# Designing a nanobody against a DUF2283 domain-containing protein

The target is a DUF2283 domain-containing protein from Flavobacteriales: MHQKINNIRLKISEDNSAVGYIYLENTEDKQERKVSKMIALSDVVNDYRGVPVYLDFNKDGHLMGIEIVG

The starting nanobody, numbered sequentially along its chain, is: QVKLEESGGGSVQTGGSLRLTCAASGRTDDILLMGWFRQAPGKEREFVSGIDDDGDVRGYADSVKGRFTISRDNAKNTVDLQMNSLKPEDTAIYYCAASEYVHLRPRAFLFDYWGQGTQVTVSS

Structure prediction before any mutation:
Amino acid sequence: MHQKINNIRLKISEDNSAVGYIYLENTEDKQERKVSKMIALSDVVNDYRGVPVYLDFNKDGHLMGIEIVG
Amino acid sequence: QVKLEESGGGSVQTGGSLRLTCAASGRTDDILLMGWFRQAPGKEREFVSGIDDDGDVRGYADSVKGRFTISRDNAKNTVDLQMNSLKPEDTAIYYCAASEYVHLRPRAFLFDYWGQGTQVTVSS
Repeated sequence: MHQKINNIRLKISEDNSAVGYIYLENTEDKQERKVSKMIALSDVVNDYRGVPVYLDFNKDGHLMGIEIVG
Repeated sequence: QVKLEESGGGSVQTGGSLRLTCAASGRTDDILLMGWFRQAPGKEREFVSGIDDDGDVRGYADSVKGRFTISRDNAKNTVDLQMNSLKPEDTAIYYCAASEYVHLRPRAFLFDYWGQGTQVTVSS
């Protein structure tokens, strides 16, 4: 809690390099590493024209990660 | 290091049952999700089921719902997959996998640790 780690970490699918996941929080708190809600970017941006993007939130509402399906 | 070891695979006839067990050892404190993937010949690895460290089931593939049950034994640090009413299409290598995160859409590349796999064969 008293040390903030600001490391963005990227995982890319070895089978499909257009698919990846960005971790935005690298925390020792186990509850913050559990996704409880996912929002597709296309559901919040009218006329969205990009690749599918999914925003993963933990139960505290923090954006834990982003999935990109290119 | 985390080590995952599968056991319980084998051959059965259609309609039979098998129980797979995955034992985790090593530095398991940060493992929040354990589960099973399977890979049939010529196909991509498929998520089967997962269970988190609180014992909450984190999904079943549609093809196994009602037939497979995942469970966790915290005292033994094991995760079991009870497979009932087996069909030839369940034939695959079954892999135990573990992640330090709990994702809502479990994808194989998101899992940090993998077992060596155990063969399940279901004959007609």

Every structure here is computed, and every gain, loss or tie is an estimate, not a measurement.

## CDR3 and its neighbours

What happens with asparagine in place of the binder's Arg107 and glutamate in place of Leu110? In CDR3, Arg107 forms a salt bridge with the target's Glu67, while Leu110 rests on target Tyr21. The pair scores below the starting design, which remains the parent, the best design so far. Asn107 hardly reaches Glu67, and Glu110 brings a negative charge near it. Trading attraction for repulsion probably explains the drop.

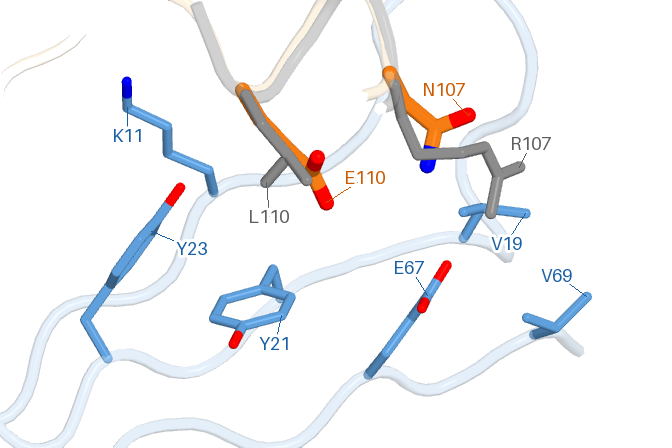
Asn107 and Glu110 near target Lys11, Tyr21 and Glu67, with old side chains gray, new ones orange and target residues blue. The close-ups each come from a single predicted structure, whose polar contacts are dashed; the text goes by what most predictions agree on, which may be fewer bonds.

How about aspartate in place of Glu100 and proline in place of Leu104? Glu100 hydrogen-bonds through its backbone to the target's Arg33, and Leu104 lies against target Val35, Lys37 and Met38. Predicted binding is stronger, so this becomes the parent. Asp100 keeps the backbone bond, and Pro104 sits on Val35, Met38 and Asp56. Proline may steady the loop while preserving nonpolar contact, though the step does not separate the mutations.

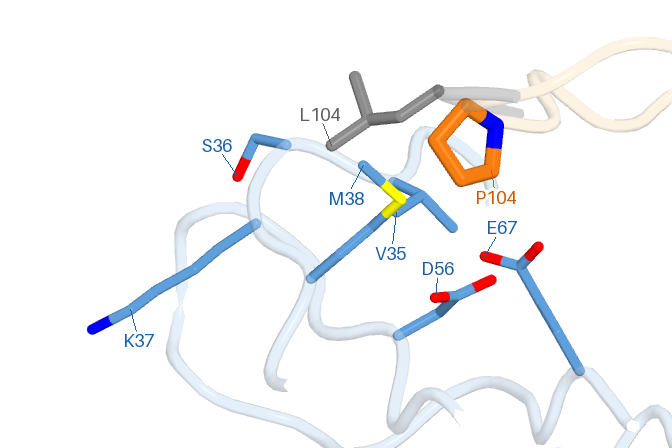
Proline in place of Leu104, near target Val35, Met38 and Asp56.

What follows from asparagine in place of Asp30 and tyrosine in place of His103? Asp30, in CDR1, pairs with the target's Arg33; His103 touches target Tyr21 and Tyr23 and hydrogen-bonds to the latter. The prediction is essentially level, and the parent stays. Asn30 hydrogen-bonds to Arg33, while Tyr103 preserves the histidine's contacts and adds target Met64. Each seems an adequate substitute.

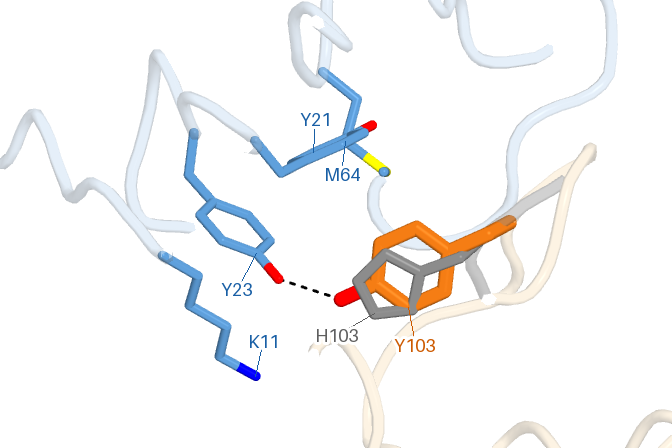
Tyrosine in place of His103, near target Tyr21, Tyr23 and Met64.

What if glutamate goes in place of Asp30 and valine in place of Asp53, in CDR2? These aspartates form salt bridges with the target's Arg33 and Lys34, respectively. The design scores about even with the parent and is set aside. Neither new residue holds a steady contact, but the binder's Asp52 and Asp56 now pair with Lys34. Nearby acids can apparently cover for one another.

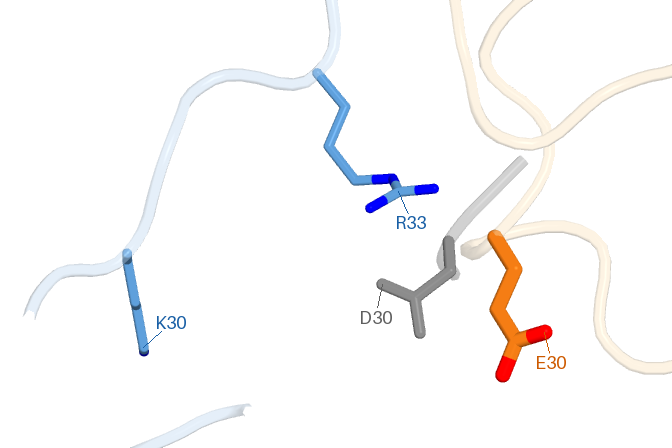
Glutamate in place of Asp30, near target Lys30 and Arg33.

How does the design fare with glutamate in place of Asp100 and tyrosine in place of Phe109? Asp100 has its backbone bond to the target's Arg33, and Phe109 covers target Lys11, Ile12, Ser13, Val19 and Gly20. This version comes out ahead in the prediction and becomes the parent. Tyr109 covers much the same surface and hydrogen-bonds to target Lys11, Glu67 and the Gly20 backbone. Since Glu100 restores the original residue with the same contact, tyrosine's added hydroxyl is the likelier cause.

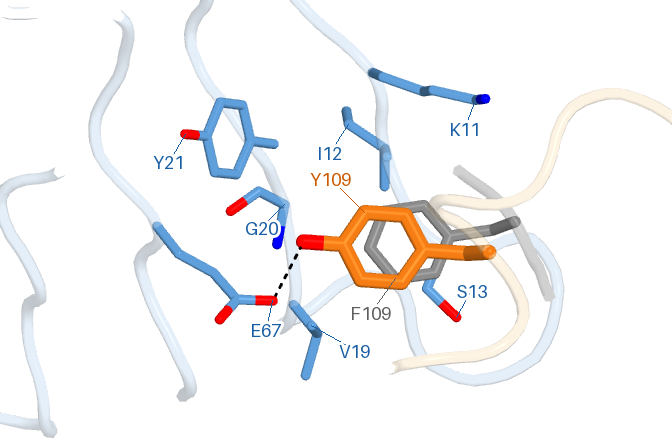
Tyrosine in place of Phe109, near target Lys11, Val19, Gly20 and Glu67.

## Around the target's Tyr21 and Tyr23

What comes of leucine in place of Arg58 and histidine in place of Tyr101? Arg58, in CDR2, only grazes the target's Val35. Tyr101 lies against target Tyr23, Arg33 and Met64 and hydrogen-bonds to Arg9. Predicted binding hardly moves, leaving the parent in place. Leu58 makes no lasting contact, and His101 keeps the packing without the Arg9 bond, which suggests that the ring matters more than that bond.

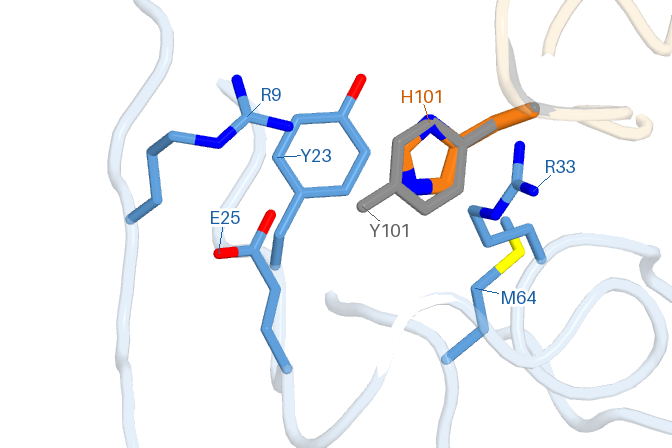
Histidine in place of Tyr101, near target Arg9, Tyr23, Arg33 and Met64.

And leucine in place of Tyr101, with threonine in place of Tyr109? The first ring sits by the target's Tyr23, the second over target Val19 and Gly20. The pair scores far below the parent and is dropped. Leu101 loses target Arg9 and Met64 while gaining Tyr21 and Val35, and Thr109 retains only a backbone bond to Lys11. The binder's His103 also leaves Tyr23. Losing either ring could be responsible.

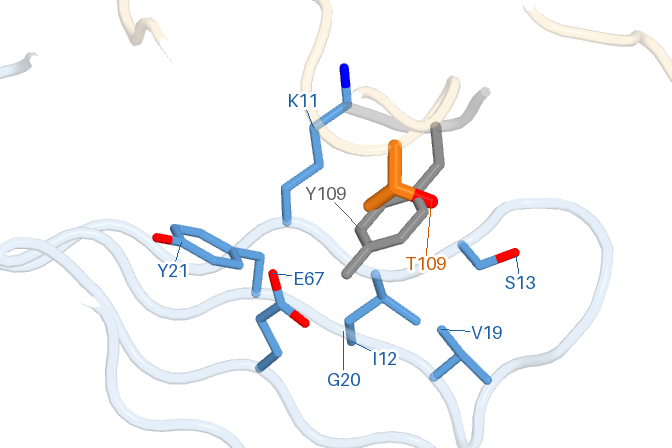
Threonine in place of Tyr109, near target Lys11, Val19, Gly20 and Glu67.

What about phenylalanine in place of Tyr101 and glutamate in place of Asp112? Tyr101 bonds to the target's Arg9, and Asp112, late in CDR3, forms a salt bridge with target Lys11. Affinity is expected to stay about the same, so neither is kept. Phe101 still meets target Tyr23, Arg33 and Met64, while Glu112 scarcely reaches Lys11. Both the hydroxyl and the salt bridge look dispensable.

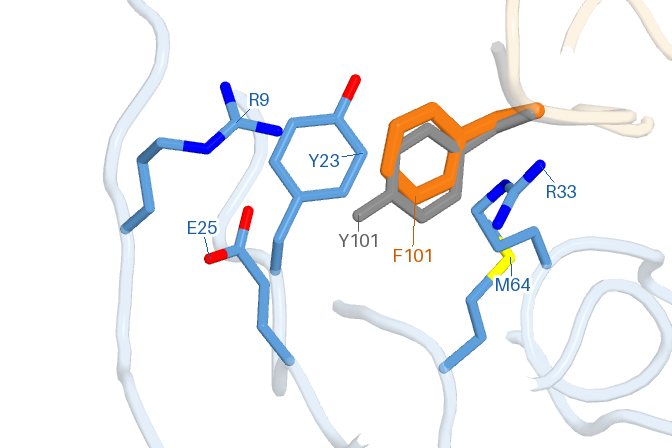
Phenylalanine in place of Tyr101, near target Arg9, Tyr23, Arg33 and Met64.

## Both ends of the interface

What is the effect of phenylalanine in place of Leu32 and threonine in place of Tyr109? Leu32, in CDR1, leans on the target's Lys30, Arg33 and Lys34, while Tyr109 spans the patch from target Lys11 to Tyr21. Predicted binding is much weaker, and the parent stands. Phe32 touches only Arg33, and Thr109 only Lys11 and Ser13. Threonine is probably too short for this patch, although CDR1 also loses polar contacts.

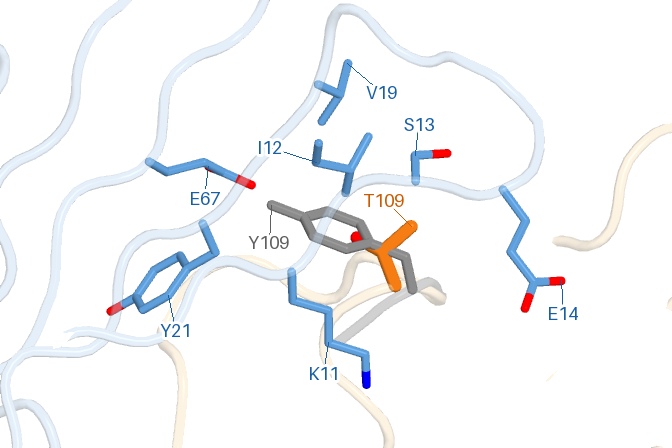
Threonine in place of Tyr109, near target Lys11, Ser13, Val19 and Glu67.

Suppose tyrosine goes in place of Asp54 and leucine in place of Tyr101: what then? Asp54, in CDR2, pairs with the target's Lys34, and Tyr101 contacts target Arg9, Tyr23, Arg33 and Met64. The design falls far behind in the prediction and is discarded. Tyr54 rests on Lys34 without a salt bridge. Leu101 again loses Arg9 and Met64, and the binder's His103 again loses its bond to Tyr23, hinting that a flat ring at 101 helps seat its neighbour.

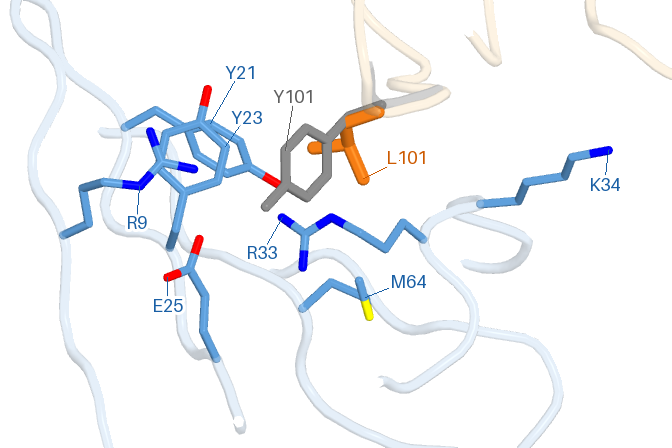
Leucine in place of Tyr101, near target Tyr21, Tyr23, Arg33 and Met64.

What changes with phenylalanine in place of Tyr101 and tryptophan in place of Tyr109? Besides packing, Tyr101 hydrogen-bonds to the target's Arg9, and Tyr109 to target Lys11, Gly20 and Glu67. The step is expected to reduce affinity, so the parent remains. Both new rings pack broadly, but those hydrogen bonds disappear. Phe101 was tolerated earlier, which points to Trp109: bulk alone does not seem to replace tyrosine's polar contacts.

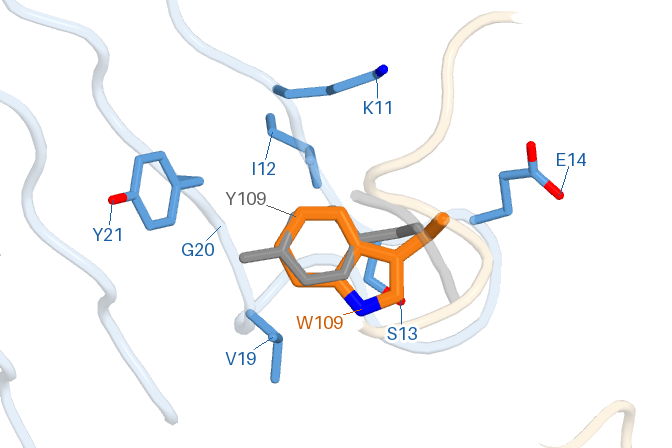
Tryptophan in place of Tyr109, near target Lys11, Ser13, Val19 and Tyr21.

Where do tyrosine in place of Glu100 and isoleucine in place of Arg107 lead? Glu100 bonds through its backbone to the target's Arg33, and Arg107 lies along target Glu67 in a salt bridge. The result scores well below the parent and goes no further. Tyr100 keeps the backbone bond, but Ile107 has no stable contact, and the binder's Arg105 loses its bridge to target Asp56. Weaker charge pairing is a plausible cause.

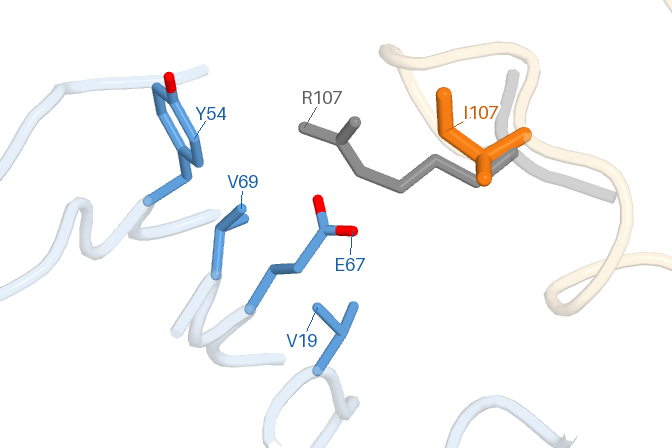
Isoleucine in place of Arg107, near target Val19, Tyr54, Glu67 and Val69.

How do tyrosine in place of Leu32 and arginine in place of Tyr109 compare with the parent? Leu32 touches the target's Lys30, Arg33 and Lys34; Tyr109 links target Gly20 and Glu67. The mutations are expected to hurt greatly and are not retained. Tyr32 meets only Arg33. Arg109 touches target Ser13 and Val19 and bonds to Ser17, but does not pair with Glu67. A flexible chain seems a poor stand-in for the ring, though Tyr32 may share the blame.

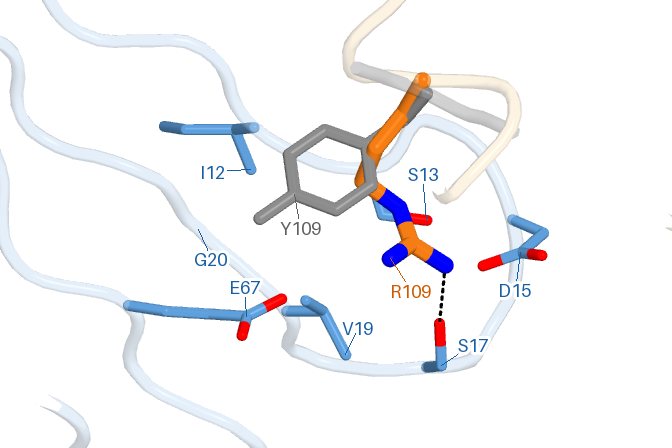
Arginine in place of Tyr109, near target Ser13, Ser17, Val19 and Glu67.

## The CDR3 backbone and side chains

What results from histidine in place of Tyr109 and proline in place of Leu110? Both original residues rest on the target's Tyr21, and Tyr109 also makes a backbone bond to target Lys11. This design scores far below the parent, which is kept. No reliable pose emerges, so contacts cannot explain the result. Histidine's smaller ring or proline's constraint on the backbone might contribute.

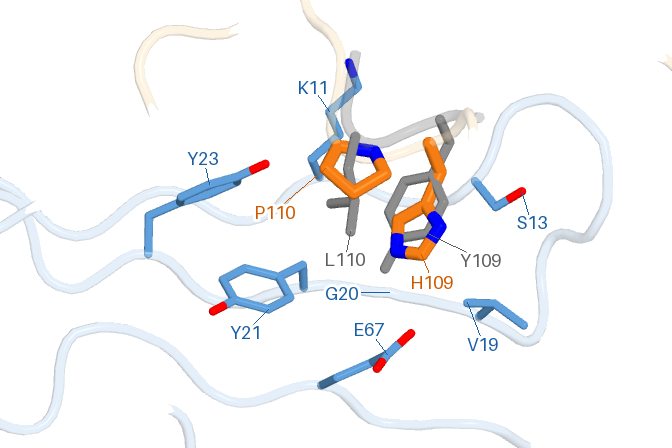
Histidine in place of Tyr109 and proline in place of Leu110, near target Lys11, Tyr21 and Glu67.

What happens with tyrosine in place of Asp54 and aspartate in place of Val102? Asp54 pairs with the target's Lys34, and Val102 forms strand-like backbone bonds with target Arg33 and Val35. The prediction is roughly a tie, and the parent stays. Tyr54 contacts target Gln31 and Lys34. Asp102 loses the strand-like pairing but touches Lys34 and bonds to the Val35 backbone, perhaps compensating. Tolerance of Tyr54 here makes Leu101 the likelier cause of their earlier joint drop.

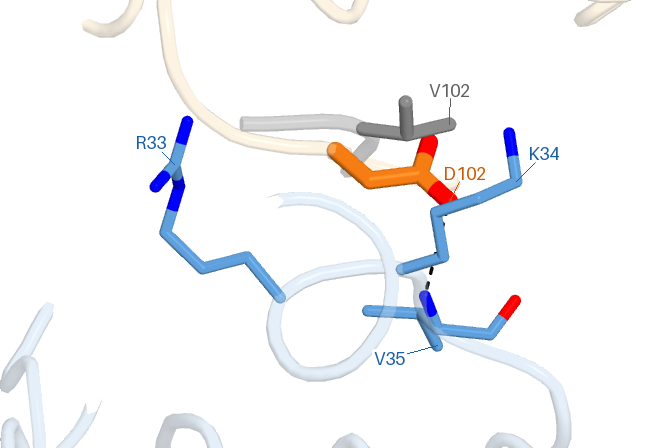
Aspartate in place of Val102, near target Arg33, Lys34 and Val35.

And glycine in place of Arg105, with tryptophan in place of Phe111? Arg105 lies on the target's Met38 and Tyr54 and bridges to target Asp56 and Glu67, whereas Phe111 only brushes target Lys11. Predicted binding is weaker, so neither is adopted. Gly105 makes no steady contact, and Trp111 remains marginal. The loss of arginine's reach and charge is the probable reason.

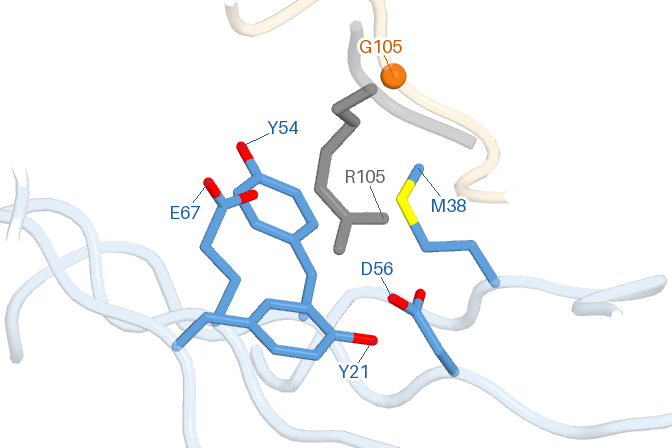
Glycine in place of Arg105, near target Met38, Tyr54, Asp56 and Glu67.

## CDR1 and the target's basic loop

What does glutamate in place of Leu32 do alongside threonine in place of Tyr109? Leu32 sits among the target's Lys30, Arg33 and Lys34, and Tyr109 covers target Val19 and Gly20. The pair is expected to reduce affinity sharply and is dropped. The model finds no trustworthy pose, leaving no contacts to interpret. Every design with Thr109 has scored far lower, so this says little about Glu32 itself.

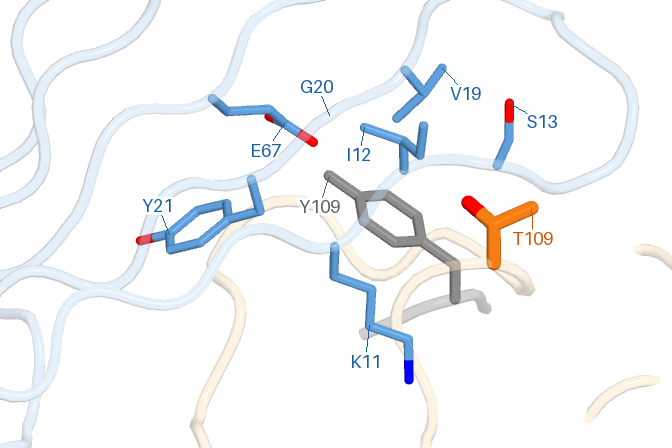
Threonine in place of Tyr109, near target Lys11, Val19, Gly20 and Glu67.

What about asparagine in place of Asp29 and glutamine in place of Leu32? Asp29 has a backbone bond to the target's Lys30, and Leu32 packs against target Lys30, Arg33 and Lys34. The design scores above the parent and replaces it. Asn29 holds no steady contact, while Gln32 rests on Arg33 and hydrogen-bonds to Lys34. The binder's Asp30 switches from Arg33 to Lys30, and Glu100 forms a salt bridge with Arg33. A polar residue may suit this charged loop, though neither mutation is tested alone.

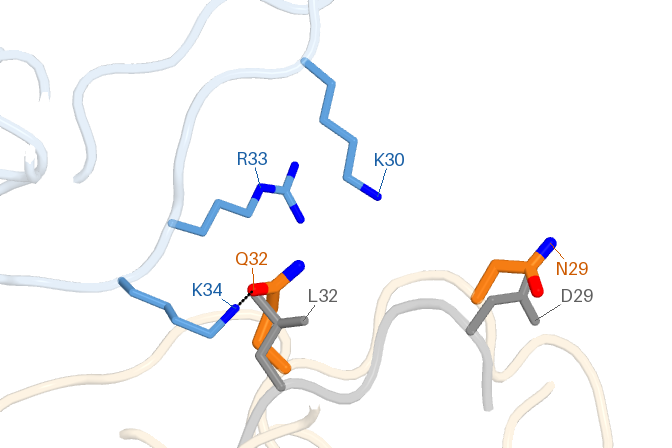
Asparagine in place of Asp29 and glutamine in place of Leu32, near target Lys30, Arg33 and Lys34.

## What the predictions favor

The best design overall carries Asn29, Gln32, Pro104 and Tyr109. It scores far above the start and has a confidently predicted interface.

Its sequence is: QVKLEESGGGSVQTGGSLRLTCAASGRTNDIQLMGWFRQAPGKEREFVSGIDDDGDVRGYADSVKGRFTISRDNAKNTVDLQMNSLKPEDTAIYYCAASEYVHPRPRAYLFDYWGQGTQVTVSS

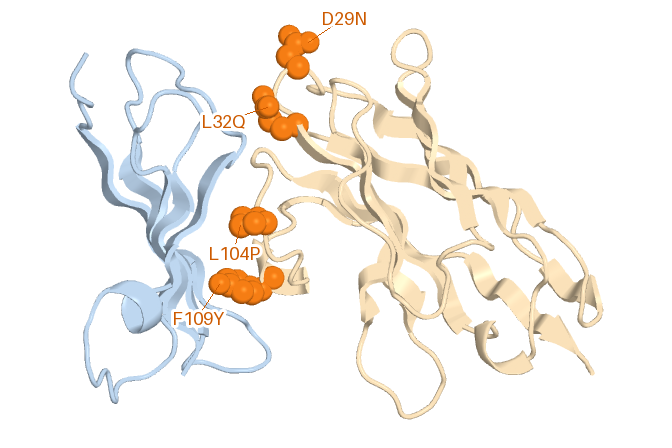
The final complex, with the target pale blue, the binder pale orange and side chains that differ from the start as orange spheres.

CDR3 carries most of the modelled interface. The predictions favor tyrosine at binder position 109, combining a broad ring with hydrogen bonds to the target's Gly20 and Glu67. They also favor arginines at 105 and 107 facing the target's acidic Asp56 and Glu67, aromatic rings at 101 and 103 beside target Tyr23, and proline at 104 against target Val35 and Met38. The target's basic Lys30, Arg33 and Lys34 suit glutamine at 32 and a set of nearby acids, several of which appear replaceable.

The computed results argue against threonine, arginine, histidine or tryptophan at binder position 109, leucine at 101, removing either arginine, and placing an acid near the target's Glu67. Because all the mutations came in pairs, these preferences for single positions remain inferences.